# Reading a Nanobody Interface, One Mutation at a Time

Our target is a nucleotidyltransferase from unclassified Candidatus Dependentiae, possibly just one domain of it. The binder is a nanobody. Every structure here is computed, and every verdict on binding is a prediction drawn from the modelled interface, not a measurement.

Target sequence: MMKQDLKLVFDQLDHALTRLEEAVLQPKSQSRVEVDGTIQRFEFCIELFWKVLKKKLFDEYGIEVSGPKKVMQQAYASKLINDEKIWLKMLDDRNLTSHTYDEELADEIYHNIKKYVPFLRTELQQILLKNDEK

Starting nanobody: QVQLVETGGGLVQPGGSLRLSCTASGFTISNRYLTWYRQAPGKQRELVAVIIDSDGSTNYTDSVRGRFTISRDNTKNMVYLQMNSLKPEDTAVYYCNVSGVPSWGQGTQVTVSS

Backbone model:
Amino acid sequence: MMKQDLKLVFDQLDHALTRLEEAVLQPKSQSRVEVDGTIQRFEFCIELFWKVLKKKLFDEYGIEVSGPKKVMQQAYASKLINDEKIWLKMLDDRNLTSHTYDEELADEIYHNIKKYVPFLRTELQQILLKNDEK
Amino acid sequence: QVQLVETGGGLVQPGGSLRLSCTASGFTISNRYLTWYRQAPGKQRELVAVIIDSDGSTNYTDSVRGRFTISRDNTKNMVYLQMNSLKPEDTAVYYCNVSGVPSWGQGTQVTVSS
């Protein structure tokens, strides 16, 4: 049962990341719908990632932590993810968009997301690979 | 074993063309999202092209739009990237990716220089 529950969440995360990959390739428009959509998909991806990592920390290591920042710090210490600084920056960017909309800030975060996407794809593959080993 | 193998890279002059191939083993590419990434020396890996959904809907990063075409052949279990009007900026190792597959291939080197 544990394997199937985690598999479902991995499938959801893979799908969400695929939709984010599509979004970052959309041509820019005057309406800015592609910017808003990309940010929304990014927020959803980050939410799923930290929930997956929280569950793996508990299931595999007996580690229970609260909040996305602590989950990322502990996941890095447990070698589940790479580059703690990039993950914490992504969490900061996610938090900034969820509170106040500012076009200049949104454009900066949109630019950052384009750089995060390949990193997120690599991280997902690493998490899947380690799950298969154990 | 699940495996992705990229081929078709090489040395080409600016304005030239190459066709990259990606052979999938151990699974079928049908109904999967298919992507190409690339990584230039000293730079982060970047997304280049995607086939979204099984219906063949495609999209591309701005710098290659109109020059590159991603495609698939489900009967041969292969993904392709047709690259036309190549520029020095396209020099990179190219990697394919398939949704739900937990590995990168070794990639294929494309070098565009005069």

Residue numbers simply count along each chain, so they won't match standard antibody numbering.

In the starting model, the nanobody sits mainly against target helices. On the binder's framework, Y37 hydrogen-bonds to target E21 and packs on P118 and R121, while W104 packs on R121 and Q125 and hydrogen-bonds to T122 and Q125. Binder L47, V50 and N59 gather around target L25, and the side chain of R65 hydrogen-bonds to that leucine's backbone. In CDR2, I52 lies against E22 and D53 forms a salt bridge with R19. In CDR1, Y33 packs on T18. CDR3 contributes backbone hydrogen bonds from G100 to D14 and from V101 to Q125, and P102 packs on L128.

This is our first parent sequence. Each mutant is compared with the parent of the moment, and a mutation is carried forward only if the mutant is predicted to do better.

## 1. S99D

We begin in CDR3. S99 is a small polar residue that just grazes target D14 and T18. The mutation gives it a negative charge.

Owing to S99D, the complex is predicted to weaken. The parent stays as it was. The model no longer places the binder reliably, so there are no new contacts to read. A likely reason is repulsion, since the new acid would sit near the acidic D14.

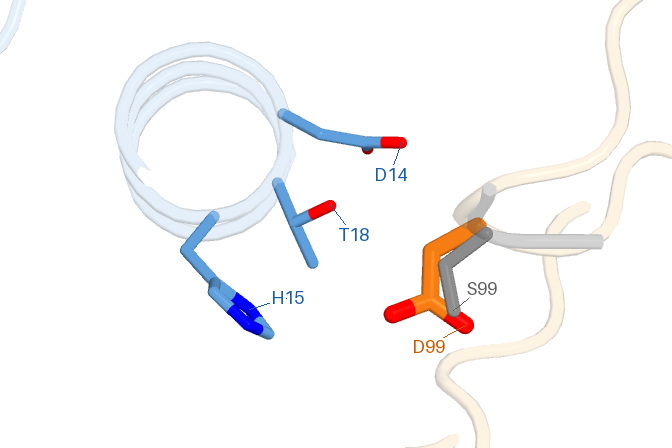
S99D in close-up, with the old side chain gray, the new one orange, and target residues D14, H15 and T18 blue. Here and below, any dashes link polar atoms that lie close in one sampled model; the discussion ignores those that don't recur across predictions.

## 2. Y33I

Next, CDR1. Y33 lays its aromatic ring on target T18. Isoleucine is still greasy, but it has neither the ring nor the hydroxyl.

The thing to know about Y33I is that it is predicted to weaken the interaction with the target. We keep the parent. Again the modelled placement is unreliable; perhaps the smaller side chain can't replace the tyrosine's reach and mixed character.

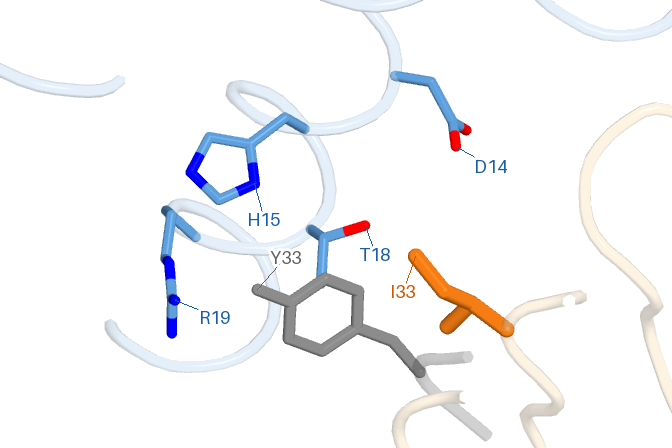
Y33I beside target residues D14, H15, T18 and R19.

## 3. I52Y

In CDR2, I52 packs on target E22. This mutation swaps a compact aliphatic side chain for a large aromatic one with a hydroxyl.

Outcome of I52Y: the complex is predicted to be destabilized, and the mutation is dropped. No dependable arrangement comes out of the modelling. The bulk of the ring may be hard to accommodate here.

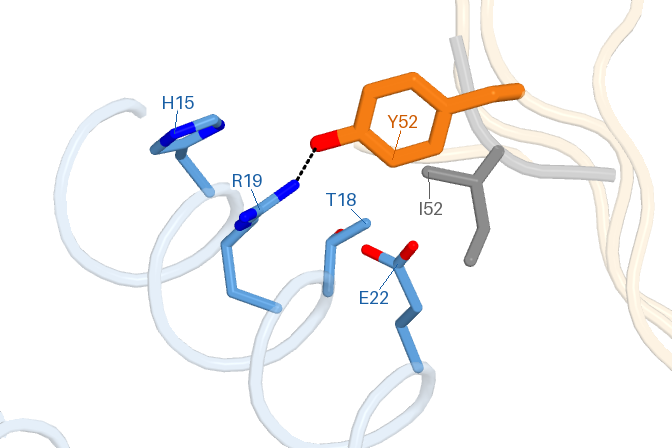
I52Y beside target residues H15, T18, R19 and E22.

## 4. N97E

N97, in CDR3, makes only marginal contact with target R121 and Q125. Glutamate is longer and negatively charged, and there is an arginine close by.

With N97E, the binder is expected to bind the target less tightly, so the parent stands. The model can't settle on a binding arrangement. An acid near R121 might sound attractive, and the contacts don't tell us why it fails to help.

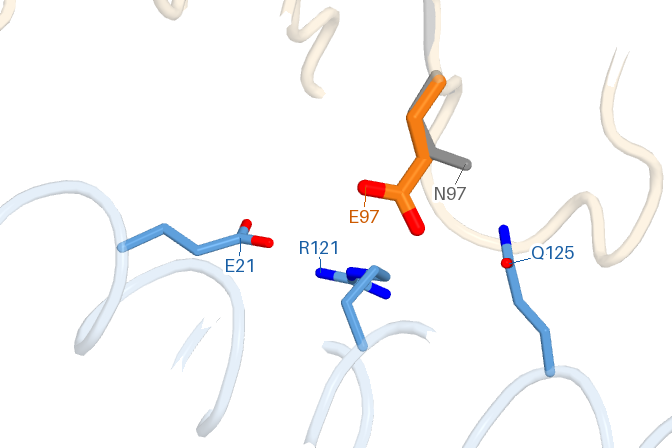
N97E laid onto the earlier design's pose, with target residues E21, R121 and Q125.

## 5. D53L

D53, in CDR2, holds target R19 through a salt bridge. Leucine removes the charge altogether.

Carrying D53L, the binder is predicted to be about unchanged in binding relative to the parent, and we don't adopt it. L53 has no lasting contact with the target, and I52 loses its packing on E22. Meanwhile, binder Y33 now packs on R19, which may partly make up for the lost charge pairing.

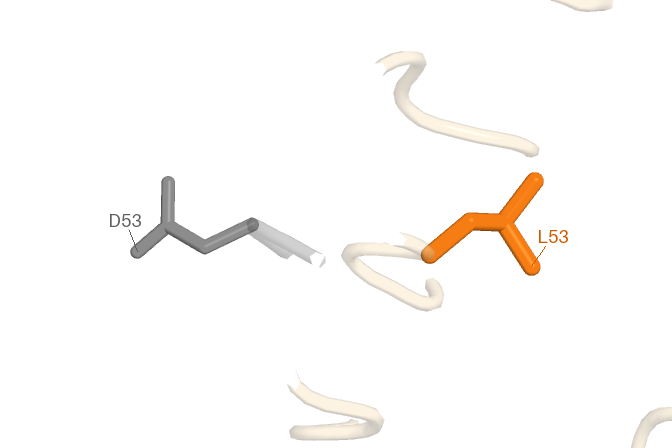
D53L, with the old binder laid onto the new pose; no target residue is close enough to be drawn.

## 6. T35S

T35, at the end of CDR1, only brushes target E21. Serine keeps the hydroxyl and drops a methyl group.

T35S in the binder: likely a much better binder than the parent sequence. It is carried forward, so S35 belongs to the new parent. Yet S35 has no steady contact with the target, and the D53–R19 salt bridge disappears from the model. The listed contacts don't explain the large predicted gain.

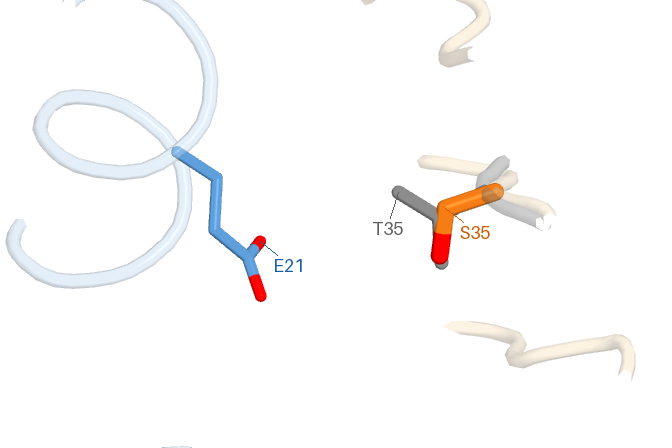
T35S beside target residue E21.

## 7. S99R

Back to position 99, now in the S35 background. S99 lightly touches target D14, and arginine brings length and a positive charge to this acidic neighborhood.

Owing to S99R, the complex is predicted to weaken sharply, and the parent is kept. The modelled placement becomes unreliable. Charge alone would have argued for this mutation, so the result is left unexplained.

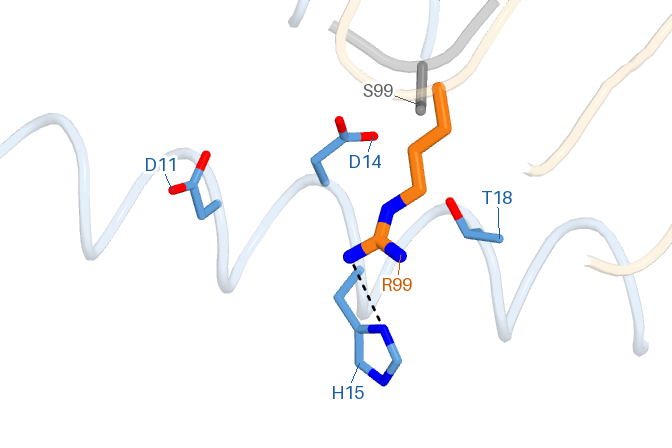
S99R beside target residues D11, D14, H15 and T18.

## 8. N59T

N59, in CDR2, packs on target L25. Threonine is a little smaller, and still polar.

The thing to know about N59T is that it is predicted to leave the interaction with the target roughly alone. N59 stays in the parent. T59 packs on L25 just as asparagine did, a plausible reason for the near tie, and binder Q44 picks up packing on K115.

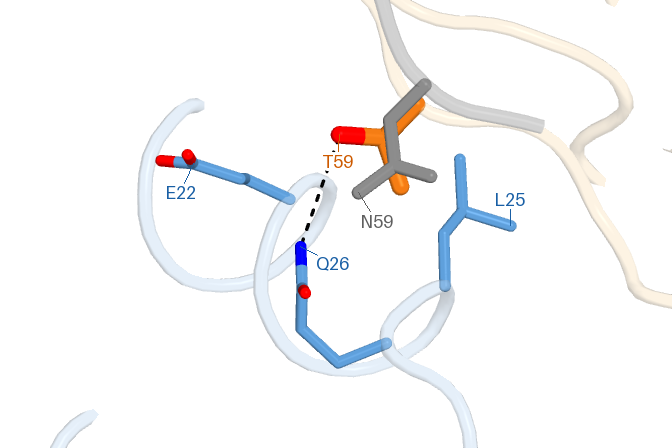
N59T beside target residues E22, L25 and Q26.

## 9. S103I

S103, late in CDR3, has a slight contact with target Q125. Isoleucine makes the position larger and hydrophobic.

Outcome of S103I: a predicted destabilization of the complex. The parent doesn't change. Oddly, the backbones of I103 and V101 both gain hydrogen bonds to Q125, while binder R65 loses its packing on target P27. Those changes don't clearly account for the decline.

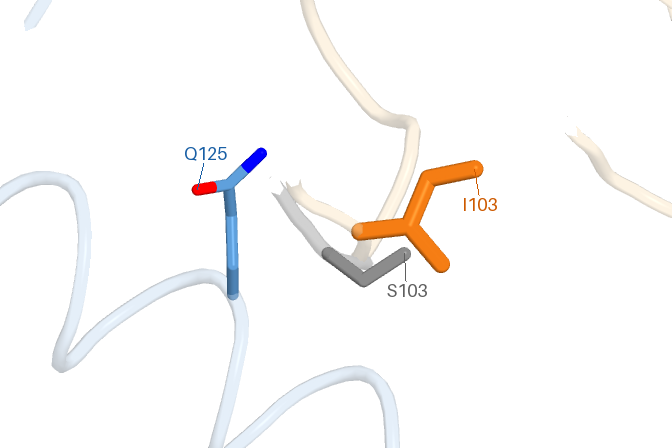
S103I beside target residue Q125.

## 10. I52S

We return to position 52, where isoleucine again packs on target E22. Serine is small and polar.

With I52S, the binder is predicted to bind the target more tightly, and S52 joins S35 in the parent. S52 hydrogen-bonds to E22, Y33 now packs on E22 too, and the D53–R19 salt bridge is back. A small polar side chain probably suits this acidic neighbor better than a greasy one.

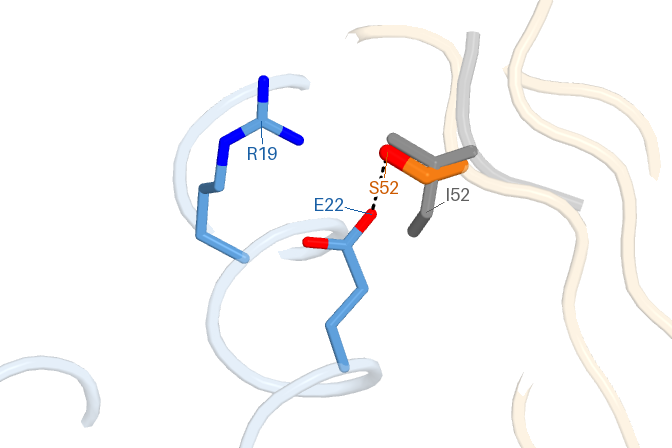
I52S beside target residues R19 and E22.

## 11. S99R

The same mutation as before, but in a parent that now has S52. S99 still only skims target D14 and T18.

Carrying S99R, the binder is predicted to be about unchanged in binding relative to the parent, so S99 stays. This time R99 is clearly placed: it forms a salt bridge with D11, hydrogen-bonds to H15 and to the backbone of D11, and packs on D14, H15 and T18. V101's backbone also hydrogen-bonds to Q125. So many contacts without a predicted gain suggest hidden costs, though the model doesn't show what they are.

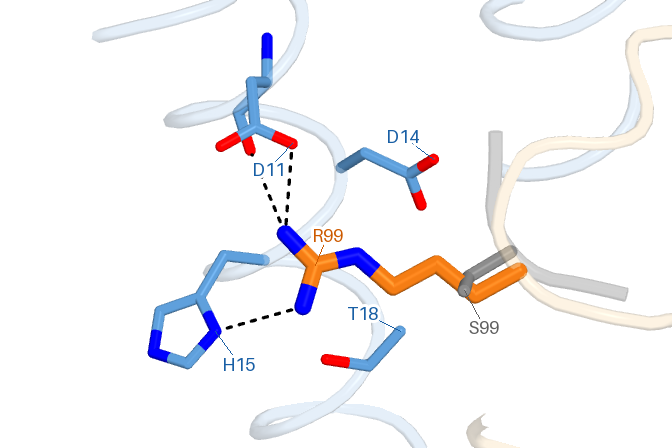
S99R in the S52 background, beside target residues D11, D14, H15 and T18.

## 12. V50D

V50, in CDR2, packs on target L25. Aspartate replaces that hydrophobic surface with a negative charge.

V50D in the binder: likely a far poorer binder than the parent sequence. V50 remains. The modelled complex loses its definition, plausibly because a charged group is a poor partner for leucine, with the acids E21 and E22 nearby.

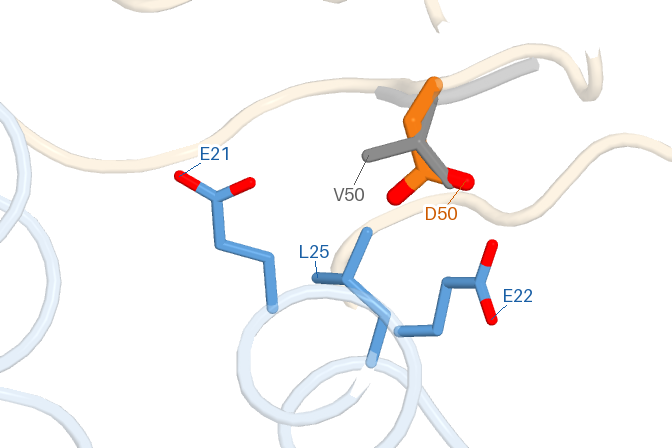
V50D laid onto the earlier design's pose, with target residues E21, E22 and L25.

## 13. V101L

V101, in CDR3, has a faint contact with target Q125. Leucine is slightly longer and equally hydrophobic.

Owing to V101L, the complex is predicted to stay about as it was, and valine is retained. L101 makes similarly faint contact with Q125 and L128. With so modest a change in size and contact, a near tie is unsurprising.

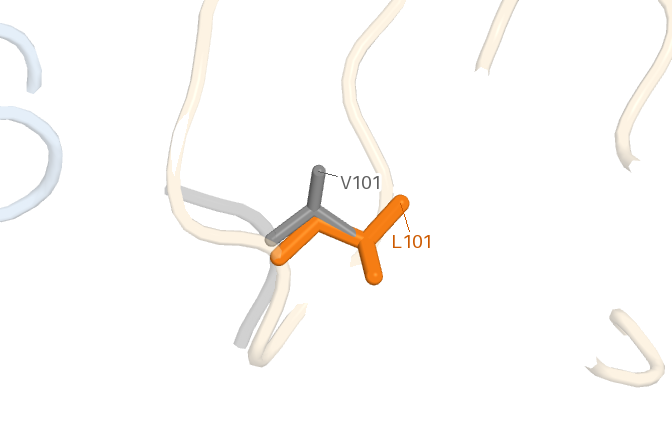
V101L in close-up; no target residue is close enough to be drawn.

## 14. S52H

S52 now hydrogen-bonds to target E22. Histidine can also hydrogen-bond, but its ring is much larger.

The thing to know about S52H is that it is predicted to weaken the interaction with the target considerably. Serine stays. H52 keeps the hydrogen bond and adds packing on E22, but the D53–R19 salt bridge is lost. The extra bulk may be disturbing its surroundings.

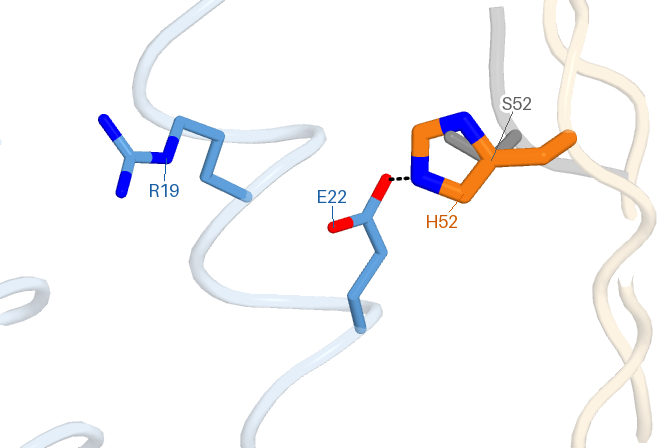
S52H beside target residues R19 and E22.

## 15. S52N

Same position, same starting hydrogen bond to target E22. Asparagine is polar and bigger than serine, but has no ring.

Outcome of S52N: the complex is predicted to be left about unchanged, and the parent keeps S52. N52 hydrogen-bonds to E22 and packs on it, so this modest polar side chain seems to do much the same job.

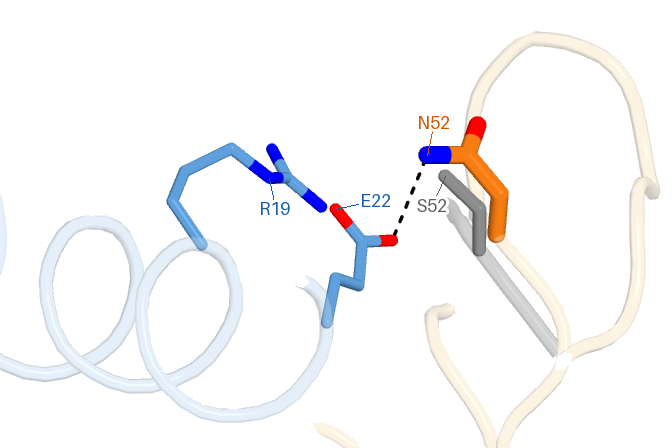
S52N beside target residues R19 and E22.

## 16. S99A

S99 makes only light contact with target D14 and T18. Alanine removes the hydroxyl and adds no bulk.

With S99A, the binder is predicted to bind about as tightly as before, and the parent is retained. A99 touches the same two residues just as lightly, so the serine hydroxyl probably contributes little.

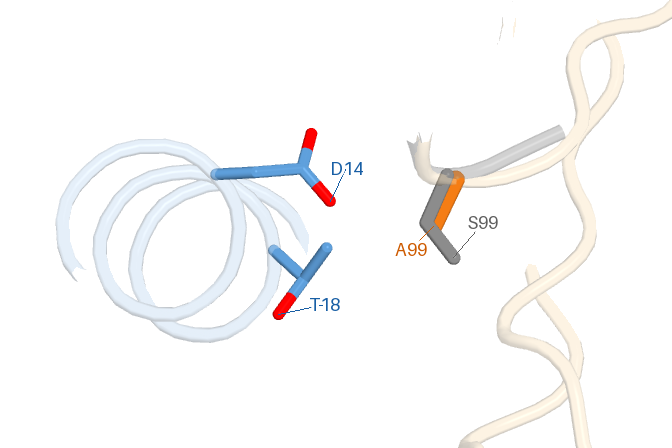
S99A beside target residues D14 and T18.

## 17. G100L

G100, in CDR3, reaches target D14 through a backbone hydrogen bond. Leucine gives the position a sizeable hydrophobic side chain.

Carrying G100L, the binder is predicted to be improved in binding relative to the parent, and L100 is carried forward. The backbone hydrogen bond to D14 survives, and the residue now packs on D11 and D14. That added packing surface is a likely source of the gain.

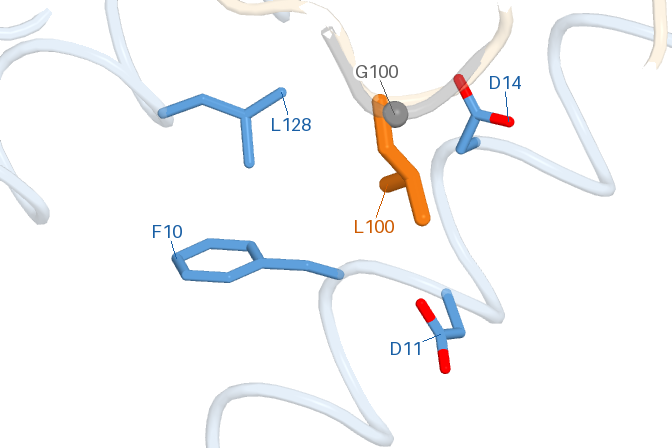
G100L beside target residues F10, D11, D14 and L128.

## 18. S35T

Finally, position 35, where serine has no steady target contact. Threonine puts the methyl group back.

S35T in the binder: likely a poorer binder than the parent sequence, so S35 stays. T35 has no steady target contact either, and V101's backbone gains a hydrogen bond to Q125. The contacts don't explain the drop, but the preference for serine agrees with the earlier T35S result.

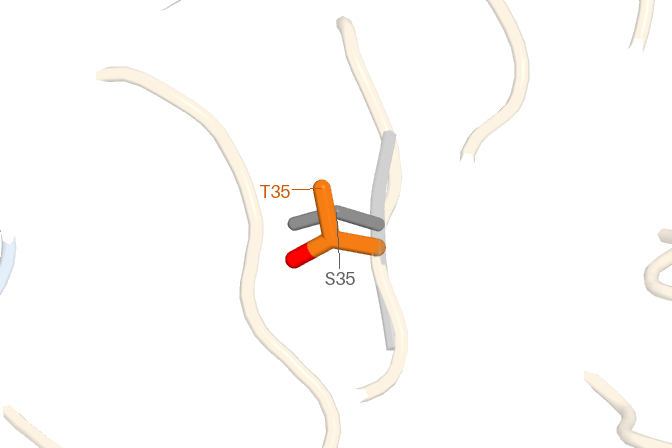
S35T in close-up; no target residue is close enough to be drawn.

## Where we end up

The overall best is the parent carrying T35S, I52S and G100L, predicted to bind far better than the starting design.

Final nanobody: QVQLVETGGGLVQPGGSLRLSCTASGFTISNRYLSWYRQAPGKQRELVAVISDSDGSTNYTDSVRGRFTISRDNTKNMVYLQMNSLKPEDTAVYYCNVSLVPSWGQGTQVTVSS

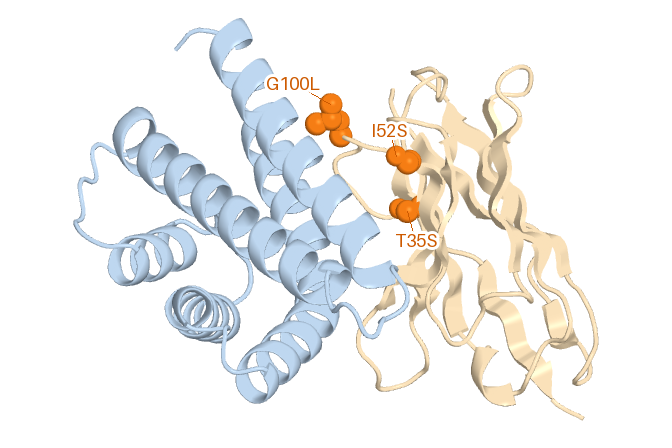
The whole final complex, with the target pale blue, the binder pale orange, and side chains that differ from the start shown as orange spheres.

## What this target wants from a binder

The predictions favor a hydrophobic patch on target L25, built by binder L47 and V50 with N59 alongside. Keep charge out of position 50; threonine is tolerated at 59. Y37 and W104 appear to anchor the E21, P118, R121, T122 and Q125 region with aromatic packing and hydrogen bonds, but neither was mutated, so their importance is inferred from contacts alone.

Facing E22, position 52 favors a small polar side chain: serine beats isoleucine, asparagine roughly matches serine, and the tyrosine and histidine rings do worse. Nearby, Y33 is worth keeping over isoleucine. D53 can pair with R19, but losing that salt bridge accompanies a gain, a near tie and a loss in different mutants, so it isn't a reliable guide by itself.

In CDR3, leucine at 100 is favored for packing by D11 and D14. At 99, serine or alanine is a safe choice, aspartate is best avoided, and arginine depends on the background. Glutamate at 97 and isoleucine at 103 are also disfavored. Serine at 35 is preferred in both backgrounds tested, a reminder that a residue with hardly any target contact can still matter to the prediction.